Scientist: The target is the B12-binding domain of the trimethylamine corrinoid protein from Methanosarcina barkeri.

Target sequence: LGTVAIGTIEGDIHSIGKDIVASMLNIAGFKVVDLGRDVPINTFVEKVKELKPQVVASSALMTTTMVNQIQIEEQLKEAGVRDQVKTMVGGAPVTQDWADKIGADIYGESANDAVAKVKAALNV

Starting antibody Fv: VH: EVQLVQSGAEVKKPGSSVKVSCKASGGKFLYYVFSWVRQAPGQGLEWMGGILPILDETNYAQKFQGRVTITADESTSTAYMELSSLRSEDTAVYYCARQSILYFPKEKNAASWGQGTLVTVSS VL: NFMLTQPHSVSESPGKTVTISCTRSSGDIDSNDVYWYQQRPGSAPTTVIYRNTNRSSGVPDRFSGSIDSSSNSASLTISGLKTEDEADYYCQSDTDDPVARVFGGGTKLTVL

Predicted complex (target, then binder):
């Protein structure tokens, strides 16, 4: 169905919510590349270049770390690969308004919501 | 190339308030932390507080808590600092400064300063 | 919360090298980014070094920033000193709060 790269953003060591989303995407038939937690910003960009996933997703569980989701957006643009991938954001402090402000394509409110929206964004 | 332009000098009486503006150009306004830093005659730089507009988060130095209010207006790309209950020891040059929250491999100017605003408090 | 301590003044002859220290009182110096500012008399500060080691646009490569975890300090090093380098220099650190900042007391550099 497609490849999803997912990780918890740099500076954030939480993994439970990200792991649930990854498991549900895998059950739904997506190839999930789990980047882990406390994932450096440049690793997200490198994996987009390497794997050419349909979706790159980041989770942030603190307001201090969710600002690093901006870095993913801007560094994908600087690398010239932003248009090759859909970006997804999630985590407890993350909202649809935040996703809109930073230019992320998908906001996953819950694991079920994330799967539904990834399917919709990829027409699958 | 990126500039912060502050409002002009002010002369104030004790007990009044002053509001200094800082208009930013270049870059995305929401992606900077704006700081207000003052310098009394012959003294060093003193951080007063700041704002990160994208989080709508402010923080004030304890010394100024209760007297300082820092705000930002994205539509005009302008940050503001208001200091109330002015005293003669508040006579200083007030600077705005900003720091980018973004990291780029080739970023050249992540931090910049306004020209300063002299506020004189005298009777 | 922590403090940043700088020497009050340093001096050195033209053509020589000077290092200005910035020592952090608690927590690790490498936990937060350090900036260096230059302020010439009568002028607003300007940024010389951002994020520990990066030179701002237009800053000569004889200016360099470094971090030393063992002494818990940051340093600004100026080689090939010129009389125009005579200024006050401030270090400033970010904190774990995205907005709060800590400034050093400043160092007056005299070029003799």
């Amino acid at each position: 169905l497609g490849t999803v790269a997912i990780g918890t953003i740099e500076g954030d060591i939480h993994s439970i919510g990200k792991d649930i989303v990854a498991s549900m995407l895998n059950i739904a038939g997506f190839k999930v590349v789990d980047l882990g937690r406390d994932v450096p910003i440049n690793t997200f960009v490198e994996k987009v270049k390497e794997l050419k996933p349909q979706v790159v997703a980041s989770s942030a569980l603190m307001t201090t770390t969710m600002v690093n989701q901006i870095q993913i957006e801007e560094q994908l643009k600087e690398a010239g690969v932003r248009d090759q991938v859909k970006t997804m954001v999630g985590g407890a402090p993350v909202t649809q308004d935040w996703a809109d402000k930073i230019g992320a394509d998908i906001y996953g409110e819950s694991a079920n919501d994330a799967v539904a929206k990834v399917k919709a964004a990829l027409n699958v | 190339e990126v500039q912060l332009v502050q409002s002009g000098a002010e002369v104030k009486k004790p007990g009044s308030s002053v509001k200094v503006s800082c208009k930013a150009s270049g870059g995305k306004f929401l992606y900077y932390v704006f700081s207000w830093v003052r310098q009394a005659p012959g003294q060093g730089l003193e951080w007063m507080g700041g704002i990160l507009p994208i989080l709508d988060e402010t923080n004030y130095a304890q010394k100024f808590q209760g007297r300082v209010t820092i705000t930002a207006d994205e539509s005009t790309s302008t940050a503001y600092m208001e200091l109330s209950s002015l005293r003669s020891e508040d006579t200083a040059v007030y600077y705005c400064a900003r720091q980018s929250i973004l990291y780029f491999p080739k970023e050249k100017n992540a931090a910049s300063w306004g020209q300063g605003t002299l506020v004189t408090v005298s009777s | 919360n922590f403090m940043l301590t700088q020497p009050h003044s340093v001096s050195e002859s033209p053509g020589k090298t000077v290092t200005i220290s910035c020592t952090r009182s608690s927590g690790d110096i490498d936990s937060n980014d350090v900036y260096w500012y230059q302020q010439r008399p009568g002028s607003a500060p300007t940024t010389v070094i951002y994020r520990n080691t990066n030179r701002s646009s237009g800053v000569p490569d004889r200016f360099s920033g470094s971090i030393d975890s063992s002494s818990n300090s940051a340093s600004l090093t100026i080689s090939g000193l010129k009389t125009e380098d005579e200024a006050d220099y401030y270090c400033q650190s970010d904190t774990d709060d995205p907005v709060a900042r800590v400034f050093g007391g400043g160092t007056k550099l005299t070029v003799l």

Colleague: Nothing here is measured; all structures and effects on binding are a model's predictions.

Scientist: Numbering each chain sequentially, the first round makes the heavy-chain (HC) swaps L55I, F104L and P105K. Are they likely to hurt the interaction?

Colleague: No, they are predicted to help, and this variant becomes the incumbent, the design later swaps build on. The start cannot be placed reliably on the target. Now HC I55, in CDR-H2, rests against target V67 and W98. In CDR-H3, HC L104 lies along target E74, Q75 and E78, and the HC K105 backbone hydrogen-bonds to E78. The swaps arrive together, so none gets individual credit.

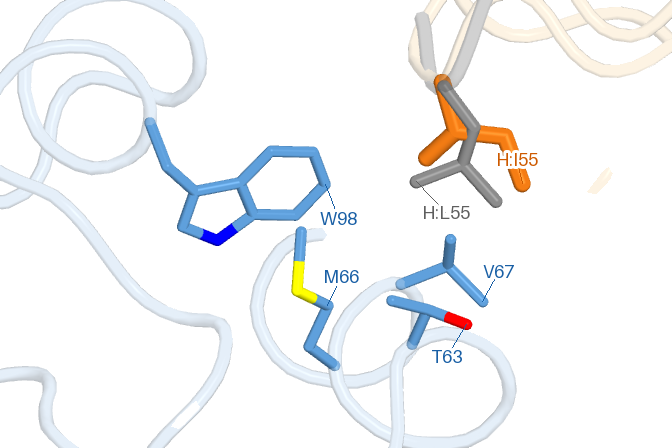
HC L55I beside target T63, M66, V67 and W98, with the old side chain gray, the new one orange and target residues blue. In every panel, a dashed line is a polar contact in that particular model; a bond that most other predictions lack is treated as absent in the text.

Scientist: True or false: with HC Y103K and light-chain (LC) D30G, the antibody binds less well than the incumbent.

Colleague: False; predicted binding improves, and both swaps carry forward. HC 103, in CDR-H3, bonds to target Q71 and Q75 through its backbone with either side chain. LC 30, in CDR-L1, has no lasting contact before or after. The contacts leave the gain unexplained.

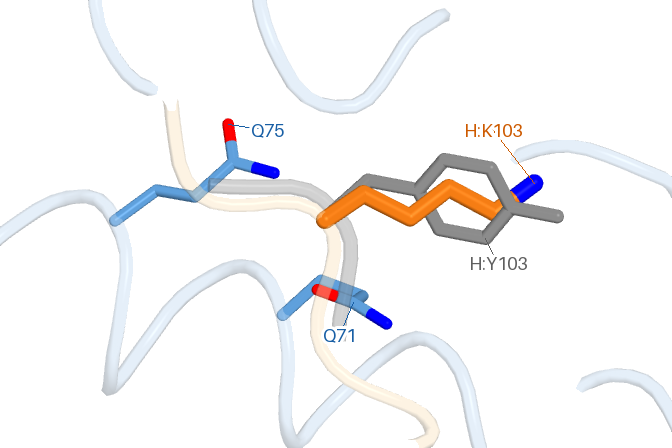
HC Y103K with target Q71 and Q75.

Scientist: With HC I54V and K106S, is binding tightened or loosened?

Colleague: Neither, by the prediction, so the incumbent stays. The smaller valine at HC 54, in CDR-H2, still reaches target I70 and W98. Serine at HC 106, in CDR-H3, keeps the backbone bond to target E78 and adds another hydrogen bond to it, while HC L30 meets target K101. The additions bring no evident net benefit.

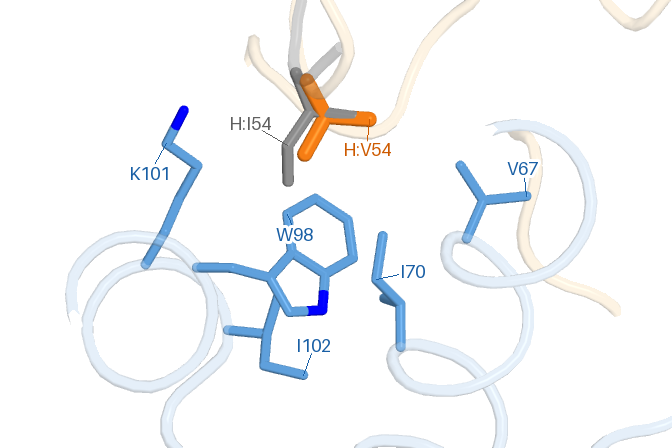
HC I54V among target V67, I70, W98, K101 and I102.

Scientist: Do HC K105P, HC K106S and LC P98L disrupt association?

Colleague: Yes, modelled association is weaker, and they are dropped. Leucine at LC 98, in CDR-L3, touches target V67 as well as T64, and HC S106 again adds its bond. But HC P105 only grazes target E78, and HC I55, K103 and L104 lose contact with target V67, Q75 and E78, respectively. Proline has no backbone NH to donate, a plausible cause of the lost bond at HC 105, though its effect isn't isolated.

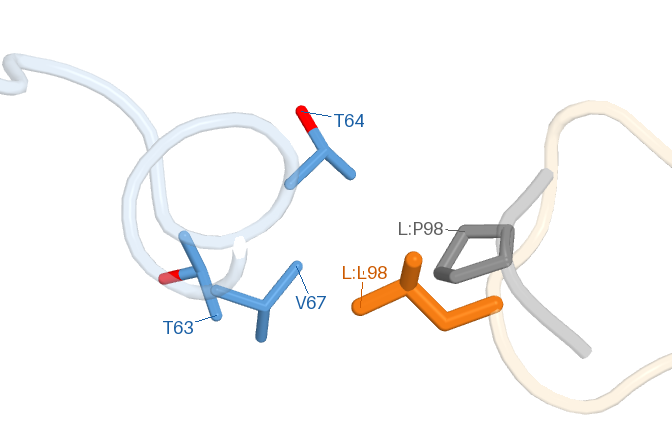
LC P98L near target T63, T64 and V67.

Scientist: Are HC Y31L, HC E107G and LC P98L likely to hurt?

Colleague: Yes, predicted binding is far worse, so none is kept. In the incumbent, HC Y31 in CDR-H1 lies against target I70 and E74, LC P98 touches target T64, and HC E107 in CDR-H3 has no stable partner. The variant has no dependable docked arrangement to compare.

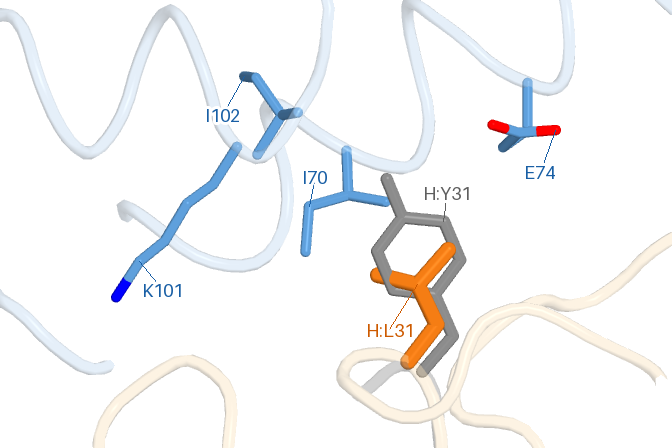
HC Y31L with target I70, E74, K101 and I102.

Scientist: True or false: with HC Y31L alone, binding falls below the incumbent's.

Colleague: True, far below in the prediction, and the swap is discarded. The model again cannot settle on a placement, so this change alone could account for the previous round. Tyrosine's broad ring probably covers target I70 and E74 in a way that shorter, branched leucine cannot.

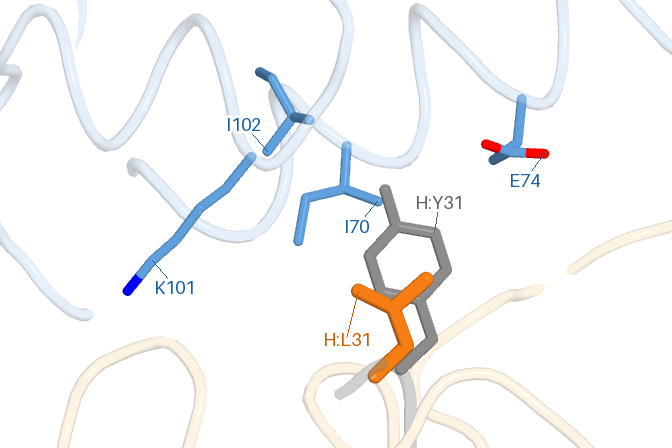
HC Y31L beside target I70, E74, K101 and I102.

Scientist: And does LC P98L alone tighten or loosen binding?

Colleague: It tightens it, as modelled, and joins the incumbent. Both residues sit against target T64, so the contacts offer no clear reason; leucine may fit better or relax the loop. Its companions probably caused the losses in the earlier rounds containing it.

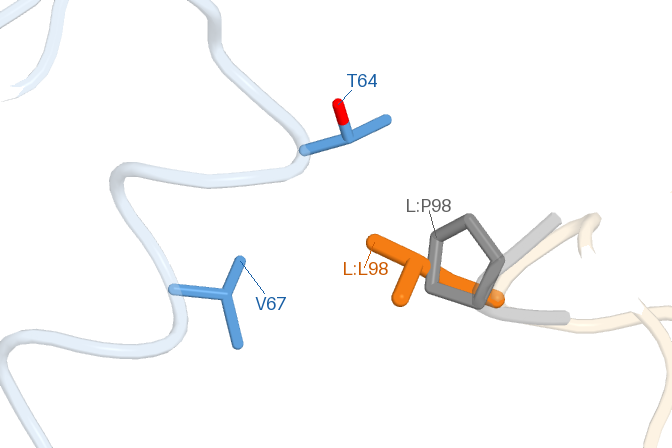
LC P98L with target T64 and V67.

Scientist: Do HC Y31W, HC K103N and LC L98H disrupt association?

Colleague: Yes, severely in the prediction, so the incumbent stands. HC W31 keeps tyrosine's packing and adds a hydrogen bond to target E74, HC N103 retains the backbone bonds, and LC H98 gains target V67 and a bond to the T64 backbone. Among other shifts, HC K28 loses its bond to the target K101 backbone, and HC I55 leaves target T63 and V67. The bulkier rings may displace the antibody despite the local gains.

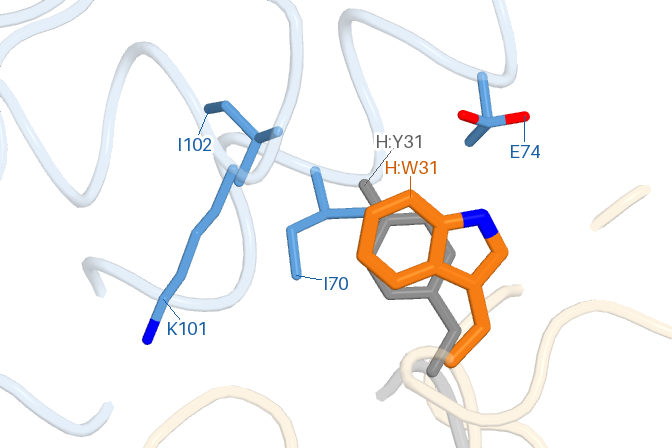
HC Y31W with target I70, E74, K101 and I102.

Scientist: Would HC L30I, E57A and K105E hurt the interaction?

Colleague: Yes, they are expected to hurt it badly, and all are dropped. HC 30 in CDR-H1 and HC 57 in CDR-H2 make no persistent contact either way. HC 105 gives up its packing and backbone bond with target E78 and puts a negative charge near target E74, which HC Y31 stops touching. Repulsion from this acidic helix is the likeliest explanation, though three swaps leave it uncertain.

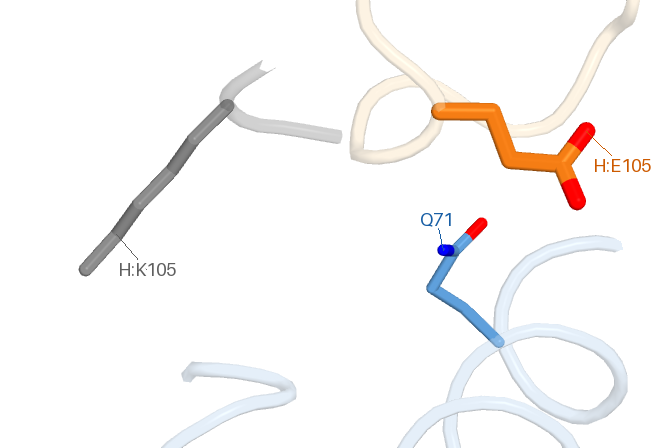
HC K105E near target Q71, with the old binder laid onto the new pose.

Scientist: True or false: HC E57T weakens binding.

Colleague: False; computed binding is about the same, and the incumbent keeps glutamate. Neither side chain engages the target steadily, so this charge seems dispensable.

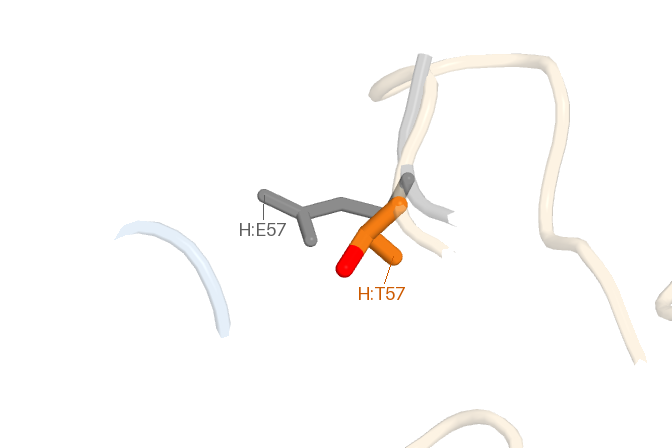
HC E57T, with no target residue near enough to draw.

Scientist: With HC K103R and LC S56A, is binding tighter or looser?

Colleague: Seemingly neither in the model, so they aren't adopted. Arginine keeps the backbone bonds to target Q71 and Q75 and adds a salt bridge to target E10, without apparent reward. LC 56, in CDR-L2, has no regular contact as serine or alanine.

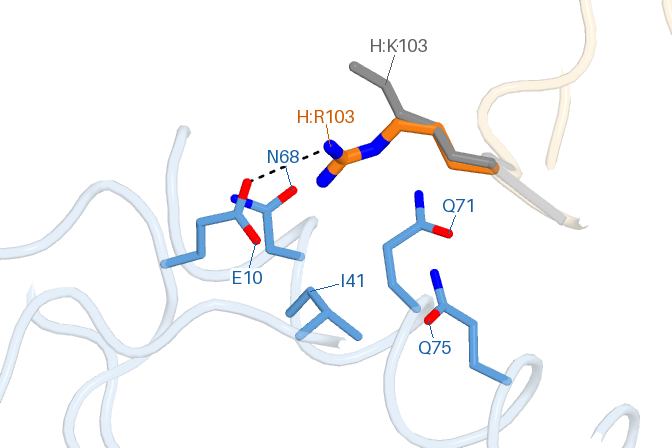
HC K103R among target E10, I41, N68, Q71 and Q75.

Scientist: Do HC Y31W and L104H disrupt association?

Colleague: Yes, predicted association is far weaker, and neither is kept. The incumbent's HC Y31 covers target I70 and E74, and its L104 lines target E74, Q75 and E78, but the variant has no trustworthy placement. Both rounds with tryptophan fare badly, hinting that it is too large, though it is never tried alone.

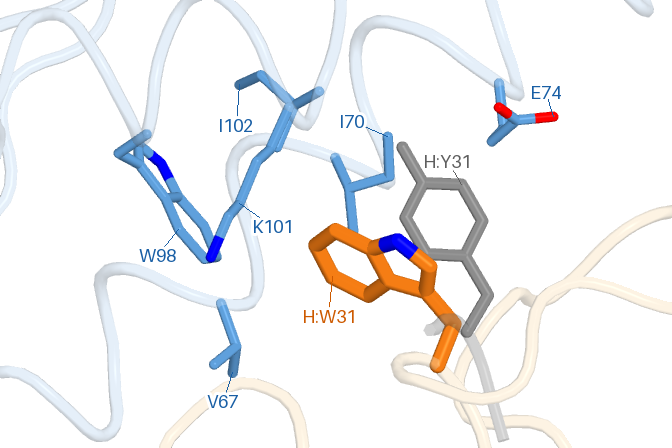
HC Y31W among target V67, I70, E74, W98, K101 and I102.

Scientist: Are HC K103N and LC L98Y likely to hurt the interaction?

Colleague: Yes, they are predicted to weaken it, and both are set aside. HC N103 preserves the backbone bonds. Where leucine touches only target T64, LC Y98 also reaches V67 and hydrogen-bonds to N68 and the T64 backbone. However, HC K28 loses its bond to target K101, and HC K105 no longer leans on target E78. Those losses may outweigh the gains, and either swap could be responsible.

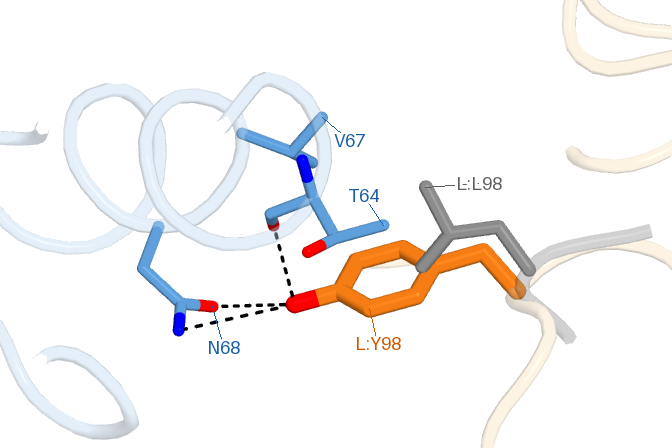
LC L98Y with target T64, V67 and N68.

Scientist: True or false: HC K103R alone weakens binding.

Colleague: False; modelled binding is about equal, so lysine stays. Arginine keeps both backbone bonds and rests against target Q71, and HC Y31 gains a bond to the target I102 backbone. Meanwhile HC I55 leaves target T63 and V67, and HC K105 loses its packing against target E78. The changes may cancel.

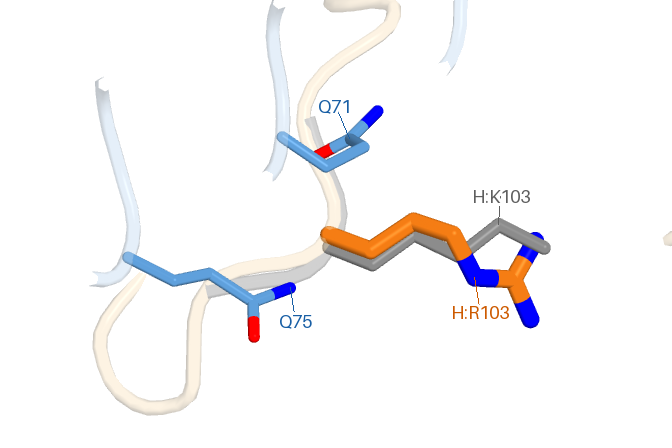
HC K103R with target Q71 and Q75.

Scientist: With HC I54V and K103Y, is binding tightened or loosened?

Colleague: Slightly loosened, by the prediction, so the incumbent holds. HC V54 keeps target I70 and W98 and adds packing and a backbone bond with K101. HC Y103 retains its backbone bonds, but HC K105 stops leaning on target E78. Losing a positive charge near this acidic surface may matter, though that swap isn't isolated.

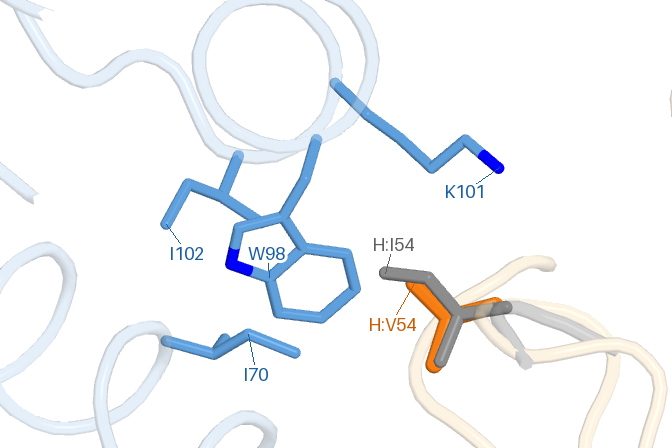
HC I54V with target I70, W98, K101 and I102.

Scientist: Which design ranks best overall?

Colleague: The one from round seven, carrying HC L55I, Y103K, F104L and P105K with LC D30G and P98L. It is predicted to bind far better than the start, with moderate confidence in its interface.

Final Fv: VH: EVQLVQSGAEVKKPGSSVKVSCKASGGKFLYYVFSWVRQAPGQGLEWMGGILPIIDETNYAQKFQGRVTITADESTSTAYMELSSLRSEDTAVYYCARQSILKLKKEKNAASWGQGTLVTVSS VL: NFMLTQPHSVSESPGKTVTISCTRSSGDIGSNDVYWYQQRPGSAPTTVIYRNTNRSSGVPDRFSGSIDSSSNSASLTISGLKTEDEADYYCQSDTDDLVARVFGGGTKLTVL

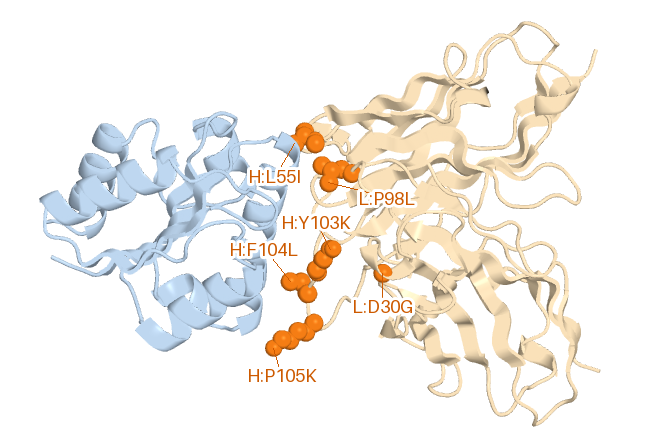
The whole final complex, with the target pale blue, the binder pale orange and side chains that differ from the start as orange spheres.

Scientist: What does this target want from a binder?

Colleague: The predictions favor a CDR-H3 whose backbone, at HC 101, 103, 105 and 106, hydrogen-bonds to the target helix bearing Q71, Q75 and E78, with leucines at HC 102 and 104 lying alongside. They favor lysine or arginine at HC 103, lysine at HC 105, and tyrosine at HC 31 over target I70 and E74. Aliphatic side chains suit HC 54 against target I70 and W98, HC 55 against target T63 and V67, and LC 98 against target T64. The bond from HC K28 to the target K101 backbone seems worth preserving.

The clearest thing to avoid is leucine at HC 31. Tryptophan there, proline or glutamate at HC 105, histidine at HC 104 and aromatic rings at LC 98 also look unfavorable, though only in combined swaps. An extra hydrogen bond or salt bridge does not by itself mean better predicted binding.